The target is the Pseudomonas protein Prophage PssSM-03.

Target sequence: MSKPFDMELFLGGVLTGSHATRHRHLRQAKAIQTAIANRWQRDNPWTWQRKHLAWFLNYQVNPNAESTRYYYLLTVHLLITRLGKSWQFKQ

Starting nanobody, numbered sequentially along the chain: QVQLVESGGGLVRTGGSLRLSCAASGSSIAKSLVKWYRQAPGLQREWIATIFSEILKFYASSVEGRFTGSRENEETVYLYLNNLEPEDTAVYYCEVWTPETKQSYWGQGTQVTVSS

This is the structural model for those sequences.
Amino acid sequence: MSKPFDMELFLGGVLTGSHATRHRHLRQAKAIQTAIANRWQRDNPWTWQRKHLAWFLNYQVNPNAESTRYYYLLTVHLLITRLGKSWQFKQ
Amino acid sequence: QVQLVESGGGLVRTGGSLRLSCAASGSSIAKSLVKWYRQAPGLQREWIATIFSEILKFYASSVEGRFTGSRENEETVYLYLNNLEPEDTAVYYCEVWTPETKQSYWGQGTQVTVSS
Repeated sequence: MSKPFDMELFLGGVLTGSHATRHRHLRQAKAIQTAIANRWQRDNPWTWQRKHLAWFLNYQVNPNAESTRYYYLLTVHLLITRLGKSWQFKQ
Repeated sequence: QVQLVESGGGLVRTGGSLRLSCAASGSSIAKSLVKWYRQAPGLQREWIATIFSEILKFYASSVEGRFTGSRENEETVYLYLNNLEPEDTAVYYCEVWTPETKQSYWGQGTQVTVSS
């Protein structure tokens, strides 16, 4: 069994803030990684497309939990920043 | 208390463009979730866009490719409306949700009318 792609190393250059904030981002990034890997068999964020993150935000985050969704959006913003992307979910 | 004002609506012809703004008075909305809605007469309010940041934005399929949101400063979010059609005629609202209060704030809306 190969090792999962190292999310902590991947995000090391963009994680900022308190230890608690960085830990939350890492925990959420690993949750996103696990969900995308289970659905699409892609644990390496360099292979992710806009549709994978859109799917996570639309179907894996409770739409009635606005605070939780907001904090996942912060983590998705970091992921997109690390990937060097500007993903507008249109055009 | 965050006070929001939408502006920029008006009357335009089909194919025209408008820039709507959602401005907070005396408060920063940089750390917020800004959503745009519209409501045509006799219809339910429709979500059309969510502007989280310059690199993370969401659009309803009905406006995708034609509308673009932007955060140009800490107090204002814009919605650029291009290639407008008569079906875009509605009152446009912004909603701001902030993590500090965990509450939503709404403006009074701005009317957009698109003539054929």

All structures and binding outcomes here are computer predictions, not measurements.

## Round 1: I55A/K57A

Both mutations are in the binder's CDR2. Ile55 touches the target's His77, Ile80, Thr81 and Ser86, and the backbones of Ile55 and Lys57 hydrogen-bond to target Trp87 and Phe89, respectively.

The variant is predicted to associate less readily than the starting design, which remains the reference (the best design so far). Both backbone bonds survive, but Ala55 loses the three helix residues, keeping target Ser86. That lost packing is a likely cost, though K57A may contribute.

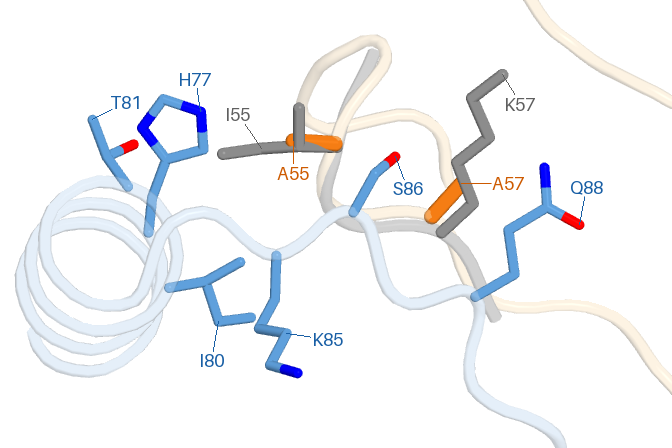
I55A/K57A near target His77, Ile80, Thr81 and Gln88, with old side chains gray, new ones orange and target residues blue. Here and below, any dashes link polar atoms that lie close in one sampled model; the text counts only contacts that most of the models share.

## Round 2: F52L/I55F

The binder's Phe52, also in CDR2, lies against target Tyr70, Leu73, Leu74 and His77. It shrinks to leucine while Ile55, on the same helix, gains a ring.

The pair makes the binder far less sticky in the model and is dropped. No reliable bound structure emerges. Phenylalanine may be too bulky at 55, but the two effects can't be separated.

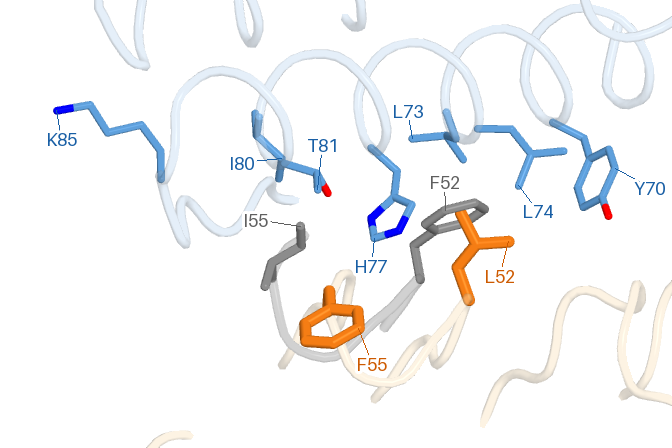
F52L/I55F beside target Tyr70, Leu73, His77 and Ile80.

## Round 3: F52V/F58I

Two CDR2 rings become smaller, beta-branched side chains: Phe52 on the target helix, and Phe58, which touches target Leu57, Leu73 and Phe89.

This variant wins on predicted affinity and becomes the reference. Val52 keeps only target Leu73, and Ile58 keeps Phe89. Elsewhere, binder Lys35 gains a hydrogen bond to target Tyr70 and binder Lys57 a backbone bond to Trp87, while a few packing contacts disappear. Trimming the rings may let the binder settle into a better position.

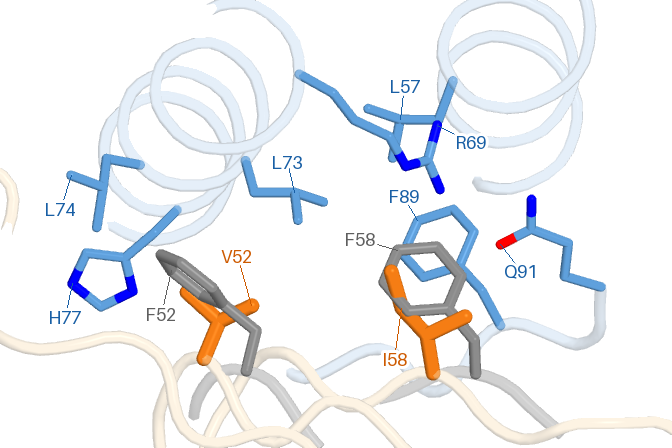
F52V/F58I among target Leu57, Leu73, His77 and Phe89.

## Round 4: L56Y/I58T

In CDR2, Leu56 nestles among target Val76, His77, Ile80 and Phe89, and Ile58 also touches Phe89.

The binder's predicted hold is much weaker, so the reference stays. The model can't place this variant with confidence. Both mutations bring a hydroxyl to a largely hydrophobic surface, where shedding water is probably costly.

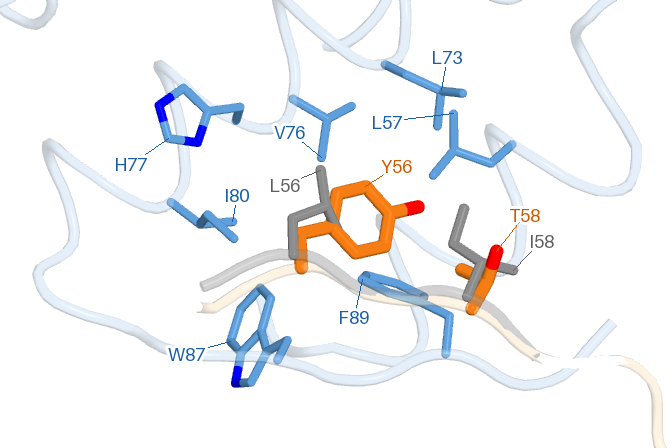
L56Y/I58T, laid onto the reference pose, near target Leu73, Val76, Ile80 and Phe89.

## Round 5: I55S

Binder Ile55 alone changes, exchanging the side chain that covers target His77, Ile80 and Thr81 for a small polar one.

The variant is expected to associate far less readily and is discarded. Ser55 keeps target Ser86 and the backbone bond to Trp87 but loses the helix, much as alanine does. Binder Val52 picks up target His77, apparently too little compensation. This isolates position 55 and suggests that its hydrophobic packing matters.

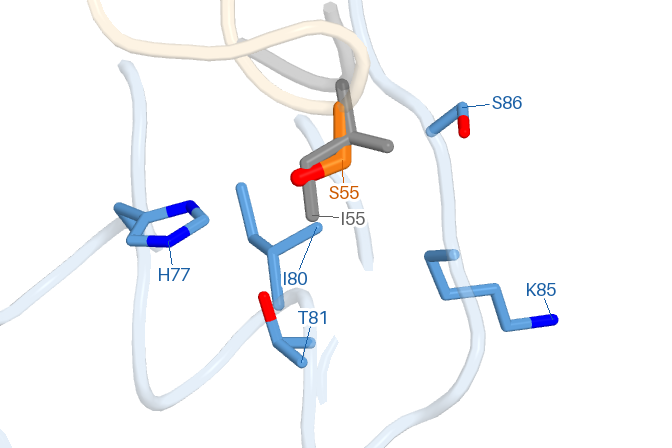
I55S facing target His77, Ile80, Thr81 and Ser86.

## Round 6: I55L/K57Y

Binder Ile55 becomes its isomer at the same helix patch. Lys57, whose backbone now bonds to both target Trp87 and Phe89, becomes aromatic.

Together they leave the binder much less sticky by prediction, and neither is kept. There is no trustworthy complex to inspect. Leucine's different branching might fit poorly, or tyrosine might disturb the pairing with the target's strand.

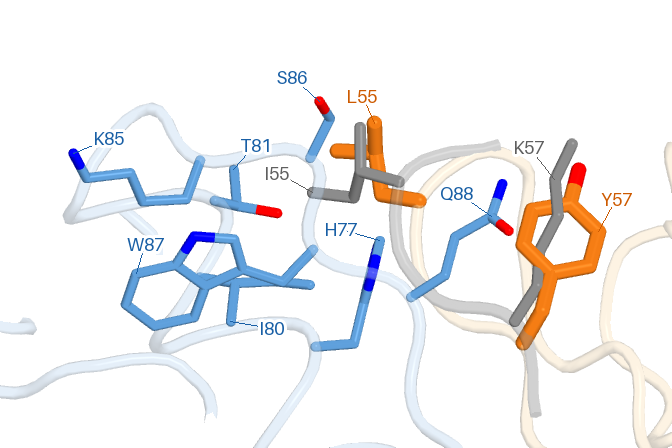
I55L/K57Y near target Ile80, Thr81, Trp87 and Gln88.

## Round 7: S53H

Ser53 in CDR2 rests against the target's His77 and hydrogen-bonds to it.

Against the reference, S53H loses heavily on computed affinity and is set aside. Its binding mode is uncertain. An imidazole is much larger than a hydroxyl, so it probably can't make the same short-range bond without crowding target His77.

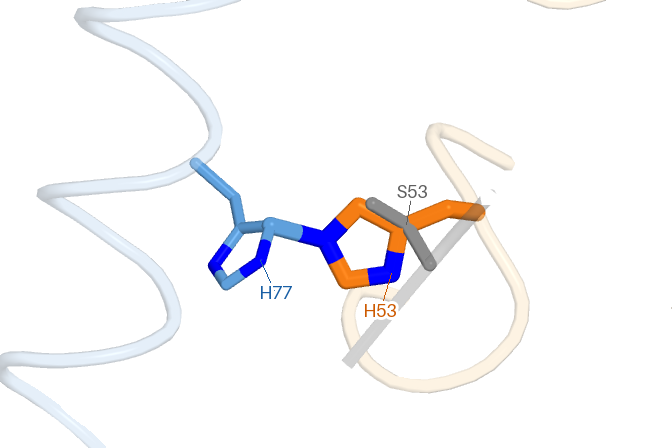
S53H next to target His77.

## Round 8: Y59H/P99V

Tyr59 in CDR2 touches target Gln88 and makes backbone bonds to Phe89 and Gln91. Pro99 in CDR3 touches target Leu74, and its backbone hydrogen-bonds to Tyr71.

The modelled hold is weaker, and the reference stands. His59 keeps its backbone bonds but loses target Gln88. Val99 touches target Tyr71 but loses both the bond and Leu74. Either loss could outweigh a new backbone bond from binder Ser61 to target Gln91.

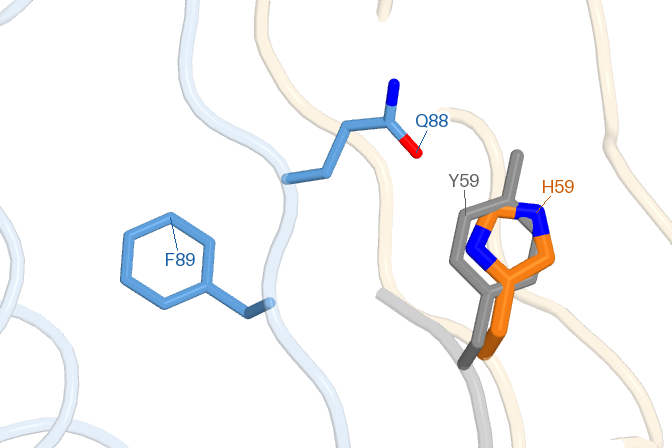
Y59H beside target Gln88 and Phe89.

## Round 9: K35F/P99R

Lys35 in CDR1 lies against target Tyr70 and hydrogen-bonds to it. Binder Pro99 sits further along that helix, at Tyr71 and Leu74.

This variant is predicted to associate far less readily and goes no further. The model finds no convincing arrangement. Phenylalanine can't supply lysine's hydrogen bond, and arginine trades proline's rigidity for a long charged chain, so both are suspects.

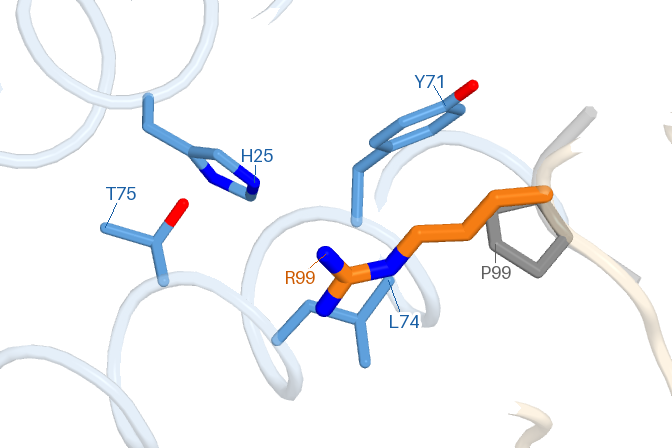
P99R, laid onto the reference pose, near target His25, Tyr71, Leu74 and Thr75.

## Round 10: L33V/Y59I

Leu33 in CDR1 touches target Tyr70, Leu73 and Leu74. Binder Tyr59 runs along the target's strand, touching Gln88 and bonding to the Phe89 and Gln91 backbone.

The pair makes the binder stickier in the model, giving a new reference. Both new residues keep their predecessors' contacts, and binder Ser61 adds a backbone bond to target Gln91. That bond also appears in round 8, so the contacts don't fully explain the gain. Beta-branched residues favor extended backbones, which may steady the binder's strands.

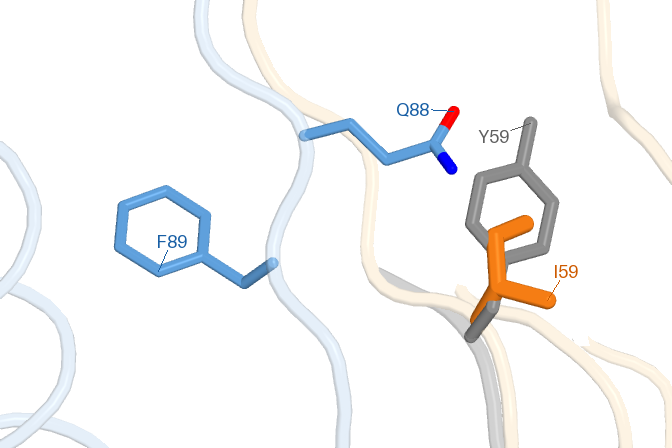
Y59I alongside target Gln88 and Phe89.

## Round 11: K57I/I59Y

Binder Lys57 and Ile59 together make backbone bonds to target Trp87, Phe89 and Gln91. The first becomes hydrophobic and the second returns to tyrosine.

The variant loses badly on predicted affinity and is dropped. Ile57 bonds only to target Phe89, Tyr59 merely grazes the strand, and binder Ser61 loses its Gln91 bond. The strand pairing seems to fray, despite a new salt bridge from binder Glu64 to target Lys90. Tyr59 pairs well in earlier references, which casts suspicion on K57I or the combination.

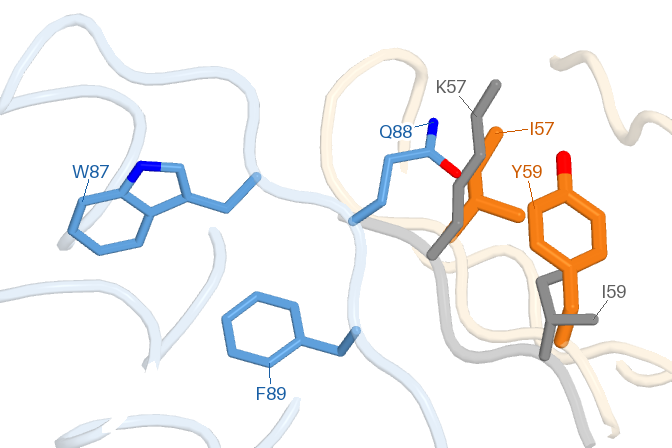
K57I/I59Y along target Trp87, Gln88 and Phe89.

## Round 12: I58W

Binder Ile58, currently touching target Phe89 and Gln91, takes the largest side chain.

The computed hold is far weaker, so isoleucine stays. No dependable pose is found. The indole probably overfills the space beside target Phe89, consistent with round 3, where the ring here is trimmed as part of a winning pair.

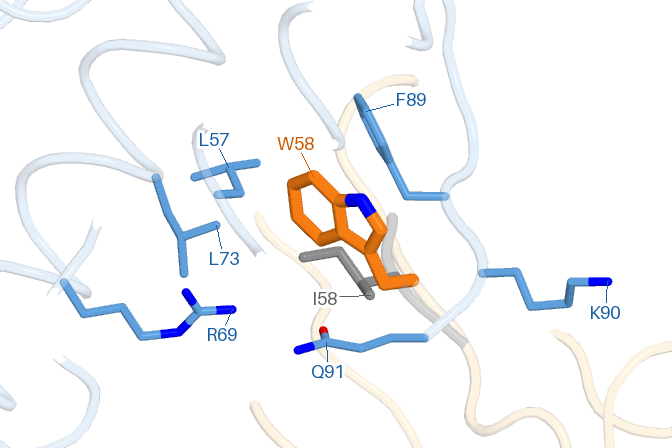
I58W, laid onto the reference pose, among target Leu57, Leu73, Phe89 and Gln91.

## Round 13: I55V/S104D

Binder Ile55 loses one carbon at the target's His77, Ile80 and Thr81 patch. Ser104 in CDR3, which only brushes target Tyr70, becomes acidic.

The variant is predicted to associate much less readily and isn't kept. Its placement is unresolved. Valine may underfill the patch, but alanine and serine both still give a pose, so the new charge may share the blame.

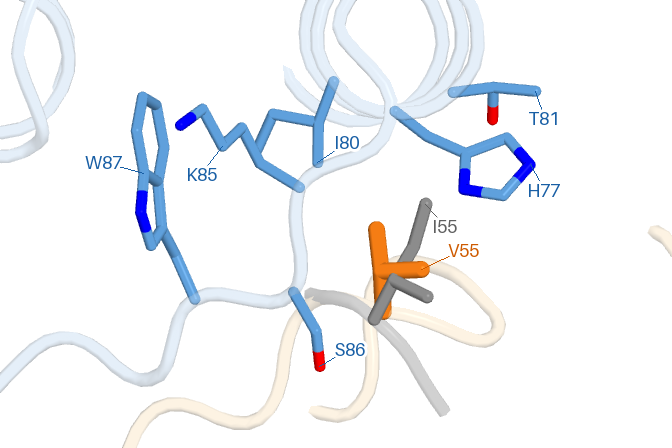
I55V, laid onto the reference pose, near target His77, Ile80, Thr81 and Ser86.

## Round 14: L56F

Binder Leu56 sits between the target's helix and strand, touching Val76, His77, Ile80 and Phe89.

L56F makes the binder stickier by prediction and becomes the reference. Phe56 keeps those contacts and reaches target Leu57 and Leu73 as well, while binder Ile58 loses target Gln91. The ring appears to fill the hydrophobic pocket more completely, covering residues that binder Phe58 touches in the starting design.

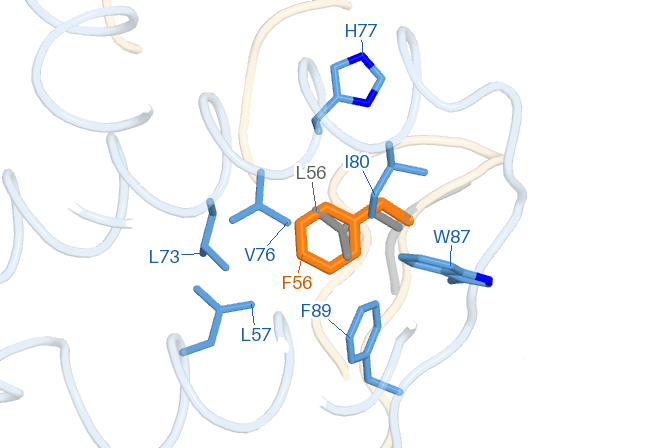
L56F among target Leu57, Leu73, Val76, Ile80 and Phe89.

## Round 15: K35F/I58L

Binder Lys35, hydrogen-bonded to target Tyr70, becomes aromatic, and Ile58, against target Phe89, becomes leucine.

This variant loses on modelled affinity, leaving the reference unchanged. Leu58 still touches target Phe89. Phe35 contacts target Tyr70 and Leu73 without the hydrogen bond, while binder Val33 loses Tyr70 and Val52 loses Leu73. The ring may displace its neighbors, though I58L could also contribute.

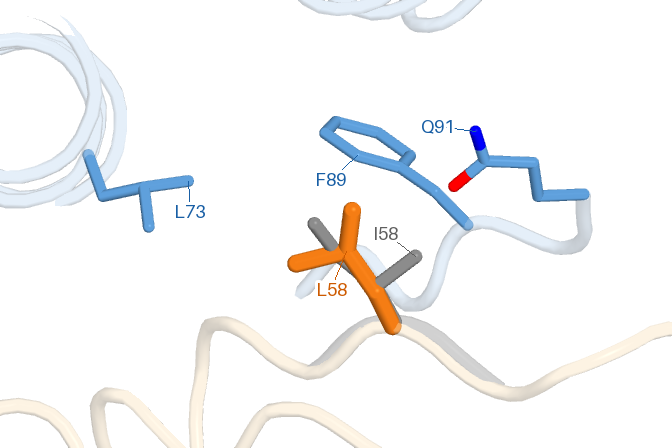
I58L near target Leu73, Phe89 and Gln91.

## Round 16: K35V/S104L

Two binder residues near target Tyr70 turn hydrophobic: Lys35, which bonds to it, and Ser104, at the edge of contact.

The predicted hold is much weaker, and both mutations are dropped. No credible complex results. Like phenylalanine, valine can't replace lysine's hydrogen bond, a plausible common cause, although S104L isn't tested alone.

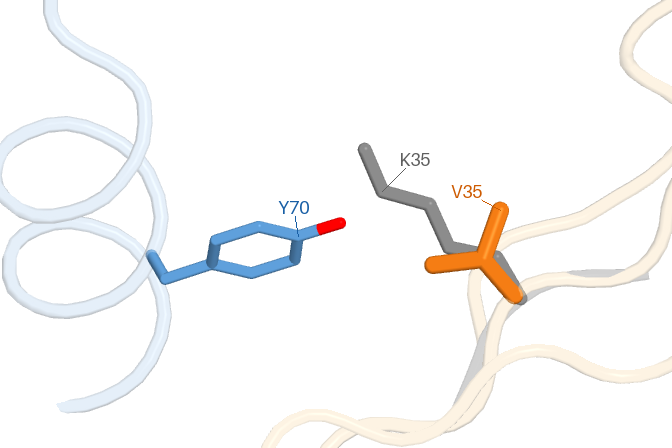
K35V, laid onto the reference pose, beside target Tyr70.

## Round 17: F56Y

Binder Phe56 gains a hydroxyl in the pocket formed by target Leu57, Leu73, Val76, His77, Ile80 and Phe89.

The variant is expected to associate far less readily, so phenylalanine stays. As with Tyr56 in round 4, the model can't settle on a pose. This time the hydroxyl is the only difference, suggesting that the pocket lacks either room or a polar partner for it.

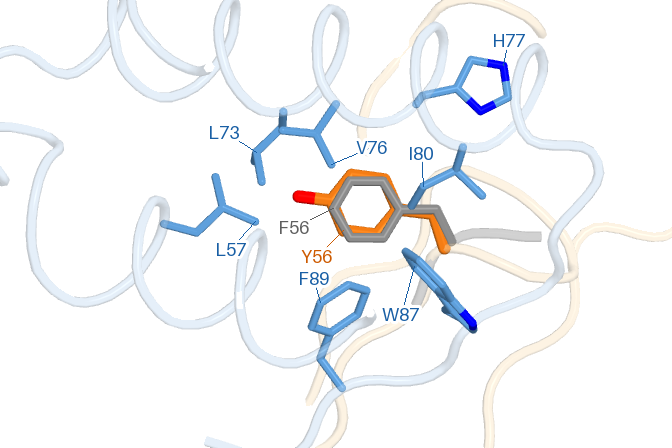
F56Y, laid onto the reference pose, among target Leu57, Leu73, Val76, Ile80 and Phe89.

## What the target wants

The best design is the round 14 variant, carrying L33V/F52V/L56F/F58I/Y59I. It has a confidently modelled interface and is predicted to bind far better than the start.

Final sequence: QVQLVESGGGLVRTGGSLRLSCAASGSSIAKSVVKWYRQAPGLQREWIATIVSEIFKIIASSVEGRFTGSRENEETVYLYLNNLEPEDTAVYYCEVWTPETKQSYWGQGTQVTVSS

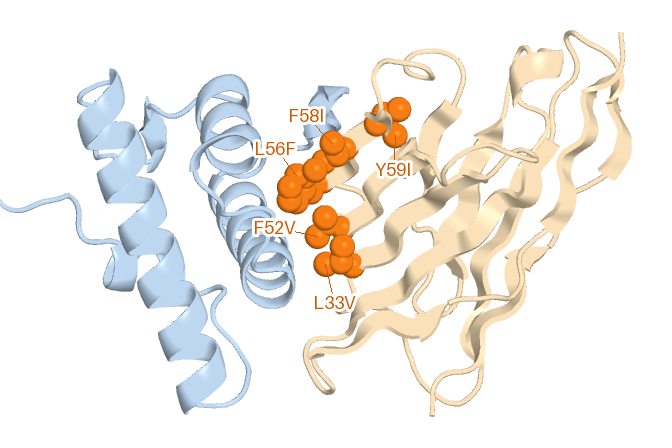
The final complex, with the target pale blue, the binder pale orange and side chains that differ from the start as orange spheres.

The predictions favor a CDR2 that pairs with the target's strand from Trp87 to Gln91, using the backbones of binder Ile55, Lys57, Ile59 and framework Ser61. Single mutations give the clearest side-chain preferences: phenylalanine at 56 for the hydrophobic pocket, isoleucine at 55 against target Ile80 and Thr81, and a small hydrogen-bonding serine at 53 for His77.

Paired mutations suggest compact, beta-branched hydrophobes at binder positions 33, 52, 58 and 59. They also support keeping Lys57, along with Lys35 and Pro99 for their bonds to target Tyr70 and Tyr71.

The predictions argue against a hydroxyl on the ring at 56, a small polar residue at 55, more bulk at 53 or tryptophan at 58, and anything that loosens the strand pairing.